# Shaping a minibinder for a Carassius adhesion receptor

The target, from the Carassius adhesion G protein-coupled receptor E3-like protein: MISALFRIVVNILKLIGHLLSASRTRKISAKAEVELLVMRGNSPPEGDFRMNISGAQLTSHWDTATGNTYHGFTTAGLLSYKGLDESLNCCFDHLETQQKQTYKINSKVVTATFINTETTNLKKPIKLTFSHLKKKNEKHMCVFWDPELDGGAWSTLGCSTVSSRADQTVCSCNKLGSFAVLTVLCDTGVPLNKDI

The starting minibinder, 83 residues long: MLSLKERRRKRRREKIREALEKARKPYSLQKGDADPEEVEKEFKELLETPEGKFLFSMFLLEDEDEEEYEEFEEDYEEIVEEL

A model of the two together, with the target as the first chain:
Amino acid sequence: MISALFRIVVNILKLIGHLLSASRTRKISAKAEVELLVMRGNSPPEGDFRMNISGAQLTSHWDTATGNTYHGFTTAGLLSYKGLDESLNCCFDHLETQQKQTYKINSKVVTATFINTETTNLKKPIKLTFSHLKKKNEKHMCVFWDPELDGGAWSTLGCSTVSSRADQTVCSCNKLGSFAVLTVLCDTGVPLNKDI
Amino acid sequence: MLSLKERRRKRRREKIREALEKARKPYSLQKGDADPEEVEKEFKELLETPEGKFLFSMFLLEDEDEEEYEEFEEDYEEIVEEL
Repeated sequence: MISALFRIVVNILKLIGHLLSASRTRKISAKAEVELLVMRGNSPPEGDFRMNISGAQLTSHWDTATGNTYHGFTTAGLLSYKGLDESLNCCFDHLETQQKQTYKINSKVVTATFINTETTNLKKPIKLTFSHLKKKNEKHMCVFWDPELDGGAWSTLGCSTVSSRADQTVCSCNKLGSFAVLTVLCDTGVPLNKDI
Repeated sequence: MLSLKERRRKRRREKIREALEKARKPYSLQKGDADPEEVEKEFKELLETPEGKFLFSMFLLEDEDEEEYEEFEEDYEEIVEEL
């Protein structure tokens, strides 16, 4: 279910990029915020670029977004979901559990996509800077949604936590897809799940 | 004499047709190294999902609220049946 959503978002954003004439398009709706960049030309675009949406910023290099094959078109998309951080506070079974740790999402969930079809061996890692939903002094970690783990689960593989402070976390990821930041909580005998 | 609501619907339907027809024109999609027939099929399959329709509507519509999205879905389905 959730893995299918992320796959649909990735694919439709790429196709929408083909339809756009503007080099930068931003849209905000009740369910999502998205930014799409489109670069056309005889030569691939060069240099760094930055994308901003509510709750997250992406920094990357155009060479990474283009990849090894250029046919006159490069696009990059960044989308944040409204409300998914509440629904997707789950699927932590594949995170390290040697210590009695529990987890809670503390950022928007975002999806990043490039025209580059090599989504797991990026030339340079992408940088994602997340604003926390709540200011917290606990440890935070960057996670990637891996659709291959039991149909979908959060994983740290391919995403490292570069720095973190009470209100934000910086991630460096060598993969494209969907991401979030978790607060890491120590089990004190108090249930961590949302008690509704 | 069209009302405000009828003028908005007419514009929305026109935008949907233009976007679907643009997806059939291979020039800008061929620049992305894509087979036009495969792109059109993939685009239609994605737009059969509620999520795909929603994202597509975000880039076509001036305002993106729940009411306008529901009207978009109705217009989209009618136009696809016409094609």

The site spans a helical stretch of the target from L5 to L19, strand residues including T25, K27, V34 and L36, and a loop at S29 to K31. All structures and binding effects here are computed predictions, with no experiment behind them.

Every change is made in the binder, and each variant is compared with the parent sequence, the best design up to that point. The first parent has no reliable modelled position on the target, so its residues have no contacts to report.

## The binder's helices and a connecting loop

Does D33->F, in a binder loop, give a better, worse or equivalent binder? The prediction is about equivalent, so the parent stays. F33 rests against target H18, but that contact brings no clear gain.

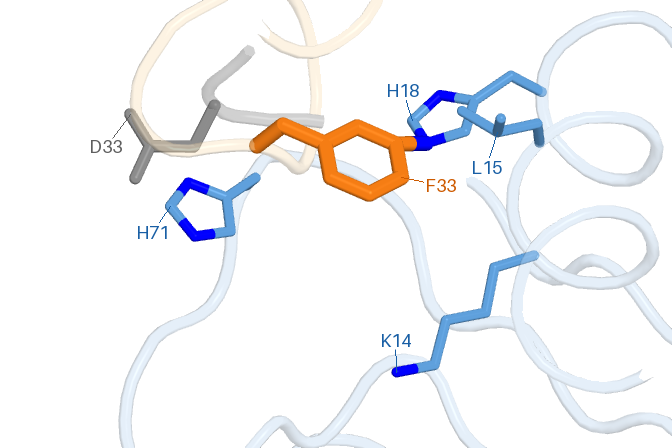
D33->F with target K14, L15, H18 and H71, showing the old side chain in gray, the new one in orange and the target's residues in blue. Only one of the repeated predictions is pictured each time, with dashes for its possible hydrogen bonds; only those that persist from model to model count as bonds in the text.

Should E42->T, in helix 2, go into affinity maturation? No; it is predicted to undermine binding. The binder still has no settled position, so contacts cannot explain the loss.

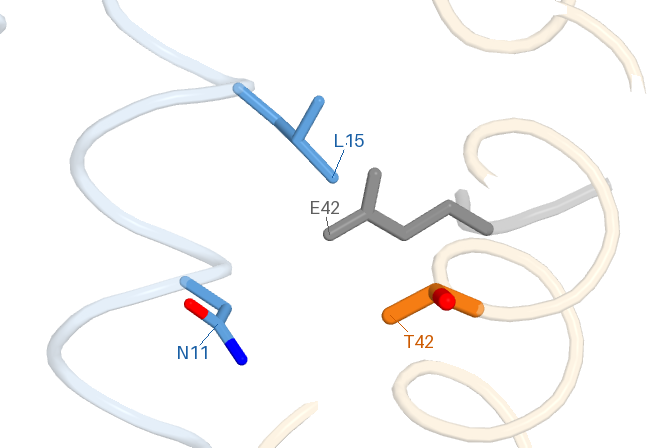
E42->T with target N11 and L15.

Would G52->Y, in helix 3, be a step backward? Yes, modelled binding worsens, and the placement remains uncertain. A large ring may simply not fit where glycine sits.

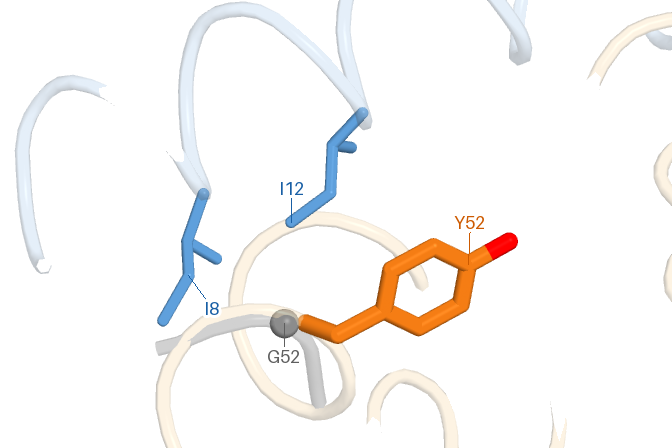
G52->Y with target I8 and I12.

With L55->K, also in helix 3, is binding stronger or weaker? Weaker, by prediction. No dependable complex emerges, though a charge may be a poor substitute for leucine's nonpolar surface.

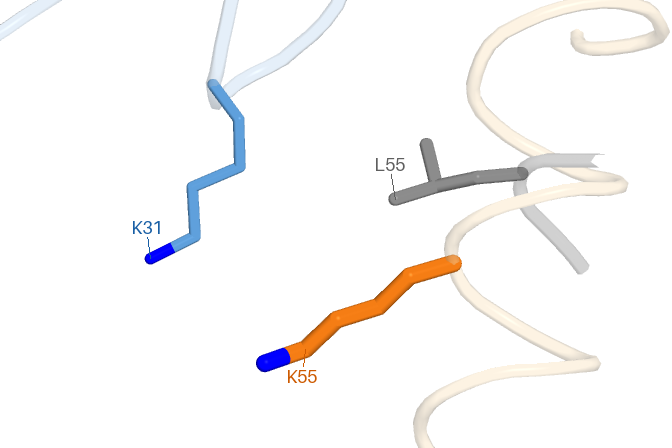
L55->K with target K31, the old binder overlaid on the new pose.

Does L29->N/M58->N, in helices 1 and 3, make the association less stable? Yes, the computed association is less stable, and the binder remains unplaced. Both changes swap a hydrophobic side chain for a polar one, and either could be responsible.

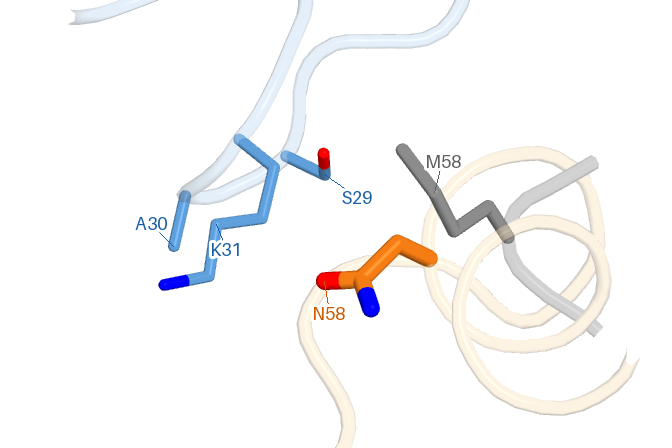
M58->N with target S29, A30 and K31, the old binder overlaid on the new pose.

How does S28->G/L55->A, again in helices 1 and 3, compare with the parent? It is predicted to be a worse binder, with no clear docking position. Glycine may loosen helix 1 and alanine removes nonpolar bulk, but the two effects cannot be separated.

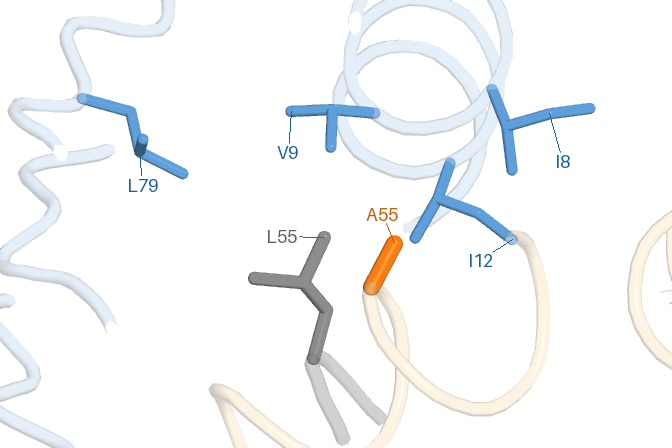
L55->A with target I8, V9, I12 and L79.

Is F59->L, in helix 3, worth carrying forward? It is optional, since predicted binding hardly moves, and the parent keeps its phenylalanine. L59 lies against target I16 and L36, suggesting that this position faces a hydrophobic patch.

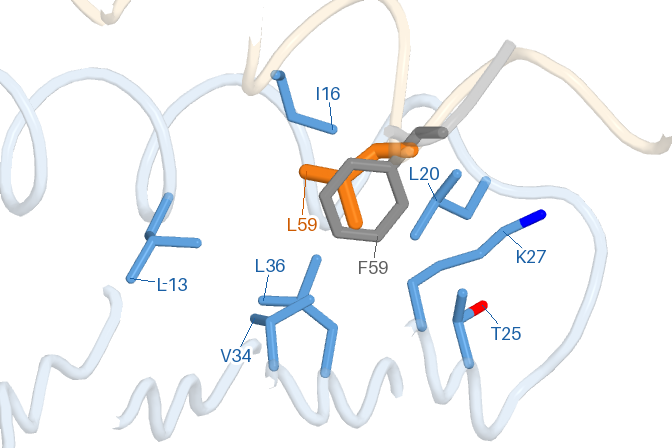
F59->L with target L13, I16, L20, V34 and L36.

Would F43->V/G52->W, in helices 2 and 3, set the binder back? Yes, binding is expected to worsen. There is no trustworthy complex to inspect. The result echoes the tyrosine at 52, though losing the F43 ring could also matter.

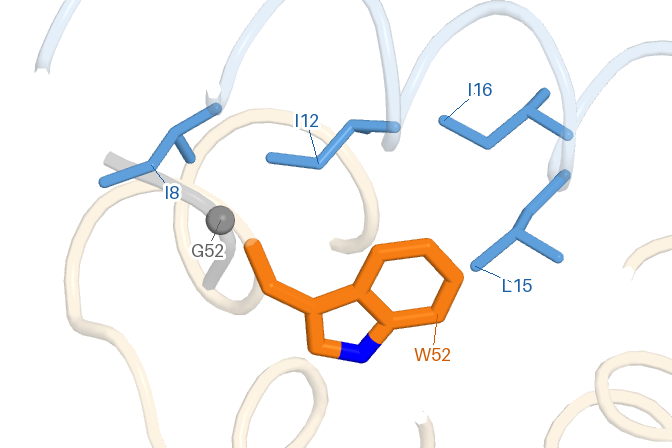
G52->W with target I8, I12, L15 and I16.

Which word fits binding with L55->H, stronger or weaker? The prediction says weaker, and the binder's position stays unresolved. A polar ring seems to replace leucine poorly.

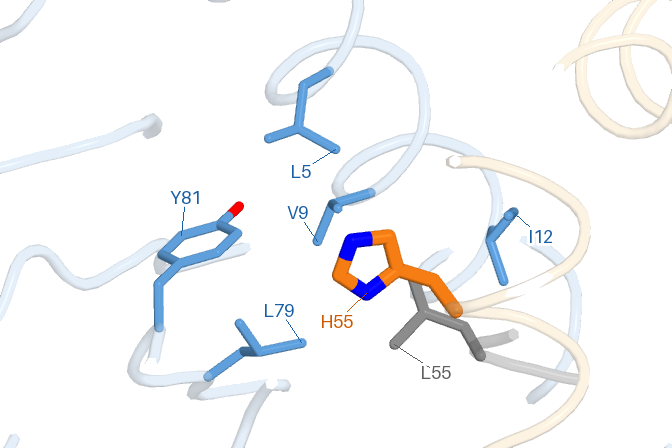
L55->H with target L5, V9, I12, L79 and Y81.

Does L55->D destabilize the association? Yes, it is modelled as less stable, again without a firm placement. With lysine, histidine and aspartate all losing, position 55 probably needs a nonpolar side chain. The starting sequence remains the parent.

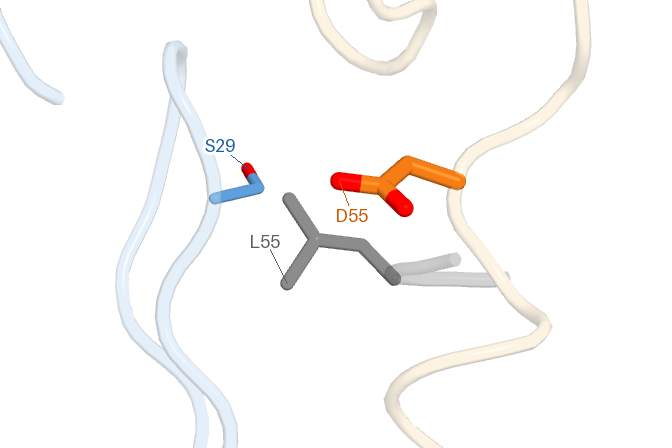
L55->D with target S29, the old binder overlaid on the new pose.

## Helix 1 and its neighbours

Is A23->T, in helix 1, better, worse or equivalent? It is predicted to be a better binder, and it becomes the parent sequence. The complex now takes a defined shape, with T23 against target L19. Threonine's branched side chain may supply just enough extra surface to meet that leucine.

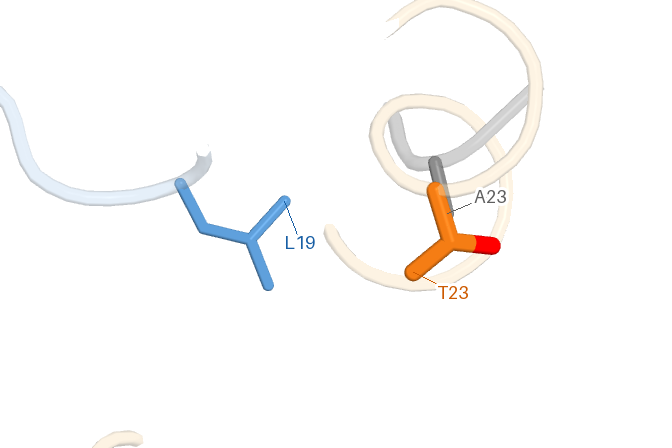
A23->T with target L19.

Should V39->P/F56->S go forward? In the parent, V39 in helix 2 only grazes target L15, while F56 in helix 3 leans on target L19. No; the pair is predicted to undermine binding severely, and the defined placement disappears. Proline could disrupt helix 2 and serine gives up a hydrophobic contact, so neither can be blamed alone.

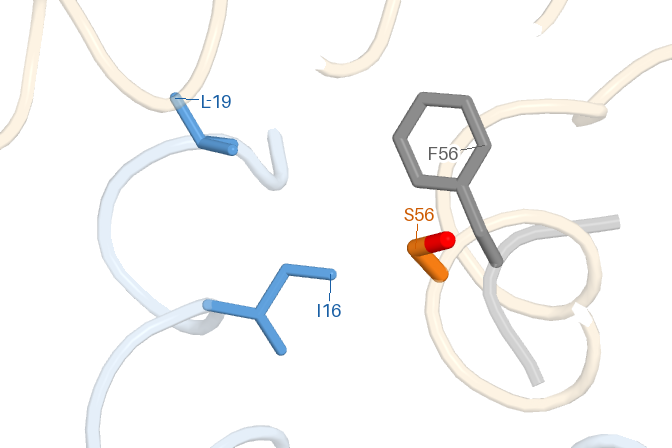
F56->S with target I16 and L19.

Would T23->Y, replacing the threonine that meets target L19, be a step backward? Yes, computed binding worsens, and the binder no longer docks convincingly. Since threonine beats both alanine and tyrosine, the space probably suits a modest side chain.

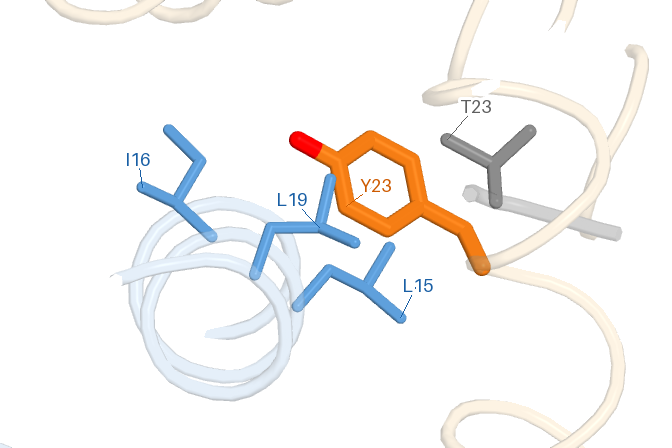
T23->Y with target L15, I16 and L19.

## Along helix 3

Is binding stronger or weaker with G52->E/F54->K? Binder G52 just brushes target I8 and I12, and F54 rests on target S29 and K31. Predicted binding is much weaker, and the placement is lost. Glutamate may crowd two nonpolar residues, while lysine would put a positive charge near target K31. Either or both could do the damage.

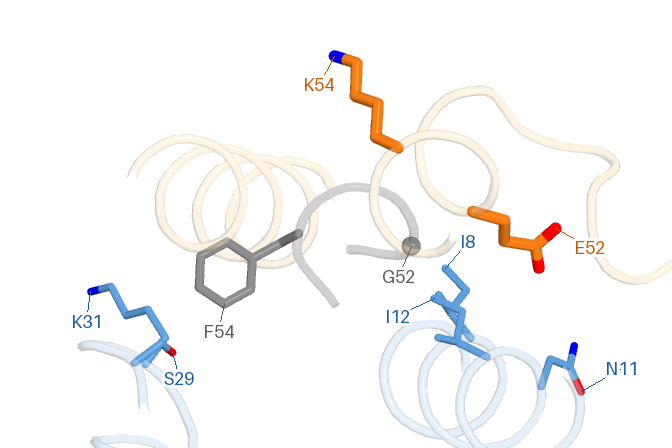
G52->E/F54->K with target I8, N11, I12, S29 and K31.

Does F59->A make the association less stable? The parent's F59 nestles among target L13, I16, L20, T25, K27, V34 and L36. Yes, the modelled association is far less stable, with no reliable complex left. A methyl group probably cannot fill this pocket between the target's helix and strands, whereas leucine, tried in the starting sequence, has enough bulk to hold even.

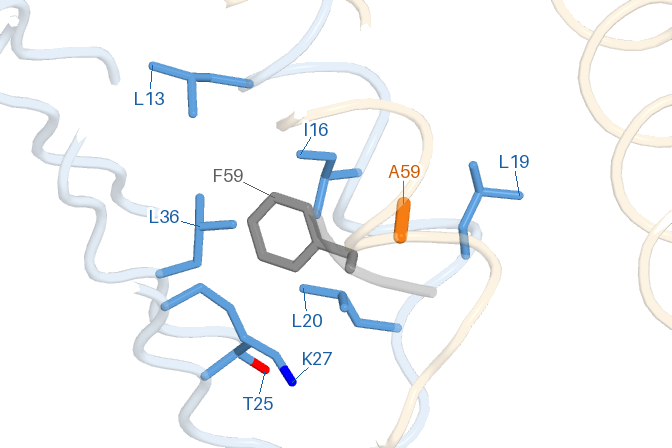
F59->A with target L13, I16, L20, T25, K27 and L36.

What does L55->V do, given that the leucine contacts target V9 and I12: better, worse or equivalent? It gives a better predicted binder and becomes the parent. V55 touches target I12 and L13. Binder F43 also gains target I16, and binder F54 and M58 both reach target A32. Valine keeps the position nonpolar, and its shorter reach may let the neighbours settle closer.

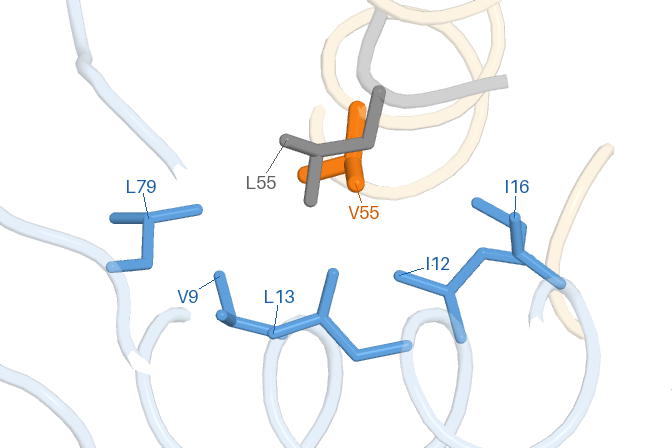
L55->V with target V9, I12, L13, I16 and L79.

## The edges of the site

Should P26->A, at a helix 1 position that touches target H18, go into affinity maturation? Yes; it is predicted to boost binding greatly, and it is the new parent. A26 still touches H18, but the binder shifts. Its A19 and K22 now meet target L19, and its T23 gains target L15. In exchange, binder E42 leaves target L15, and binder F43 leaves target I12 and I16. Alanine restores a backbone hydrogen-bond donor that proline lacks, which may let a more regular helix 1 lie along the target.

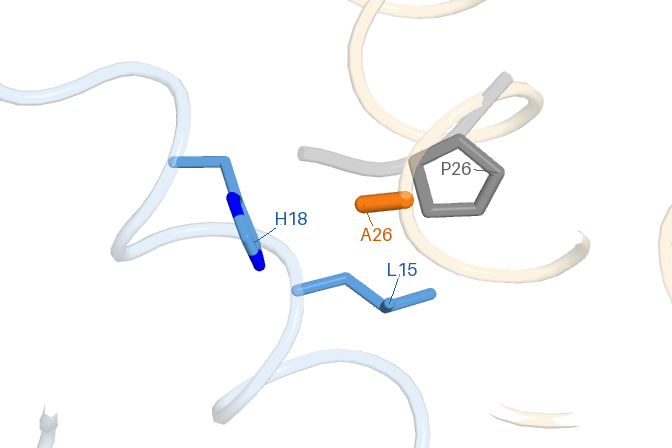
P26->A with target L15 and H18, the old binder overlaid on the new pose.

Would F54->Y/V55->L be a step backward? Binder F54 currently sits against target K31 and A32, and V55 against target I12 and L13. No, the prediction is a step forward, and both changes are kept. Y54 lies along target S29 and K31, hydrogen bonding to S29 and the K31 backbone. L55 returns to target V9 and I12, while binder F56 picks up target L19 and binder F59 loses target L13. Tyrosine's hydroxyl plausibly suits the polar loop, and leucine may fit the shifted binder, but neither change is tested alone here.

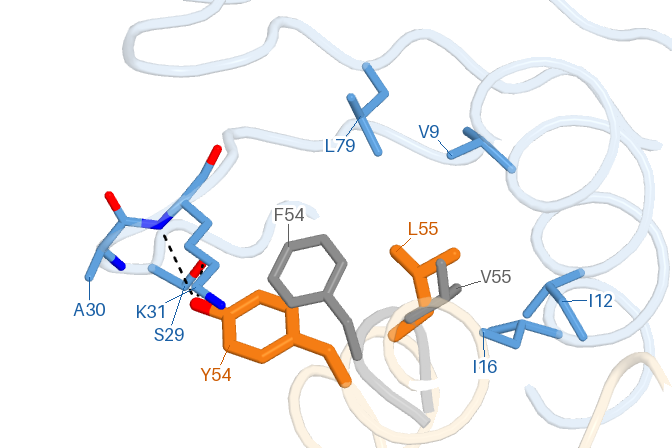
F54->Y/V55->L with target V9, I12, I16, S29, A30 and K31.

## The whole interface

The best design overall carries A23->T/P26->A/F54->Y, with position 55 back at leucine. It is predicted to bind far better than the start, through a confidently modelled interface.

Its sequence: MLSLKERRRKRRREKIREALEKTRKAYSLQKGDADPEEVEKEFKELLETPEGKYLFSMFLLEDEDEEEYEEFEEDYEEIVEEL

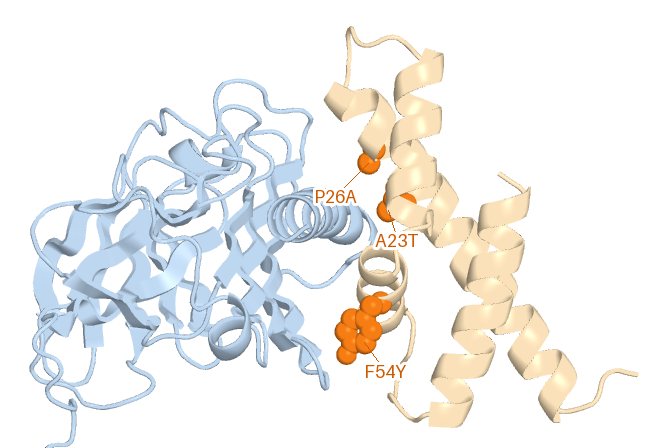
The final complex, with the target in pale blue, the binder in pale orange and the side chains that differ from the start as orange spheres.

The predictions favor a largely hydrophobic face built around binder helix 3. Position 59 needs a large nonpolar side chain for the pocket lined by target I16, L20, V34 and L36. Position 55 suits leucine or valine against target I12. Binder F56 covers target I12 and L19, and M58 reaches target K27, S29 and V34, though neither is changed alone. At 54, the favored design has an aromatic ring that can hydrogen bond to the target's S29 to K31 loop.

In helix 1, the models prefer a modest side chain such as threonine at 23, against target L15 and L19, and alanine at 26, beside target H18. Binder F43 and L46 add nonpolar cover from helix 2.

The predictions argue against polar or charged residues at 55, alanine at 59, tyrosine at 23 and proline at 26. Glycine is the safest choice at 52, where every variant with a larger residue loses, although only tyrosine is tested by itself.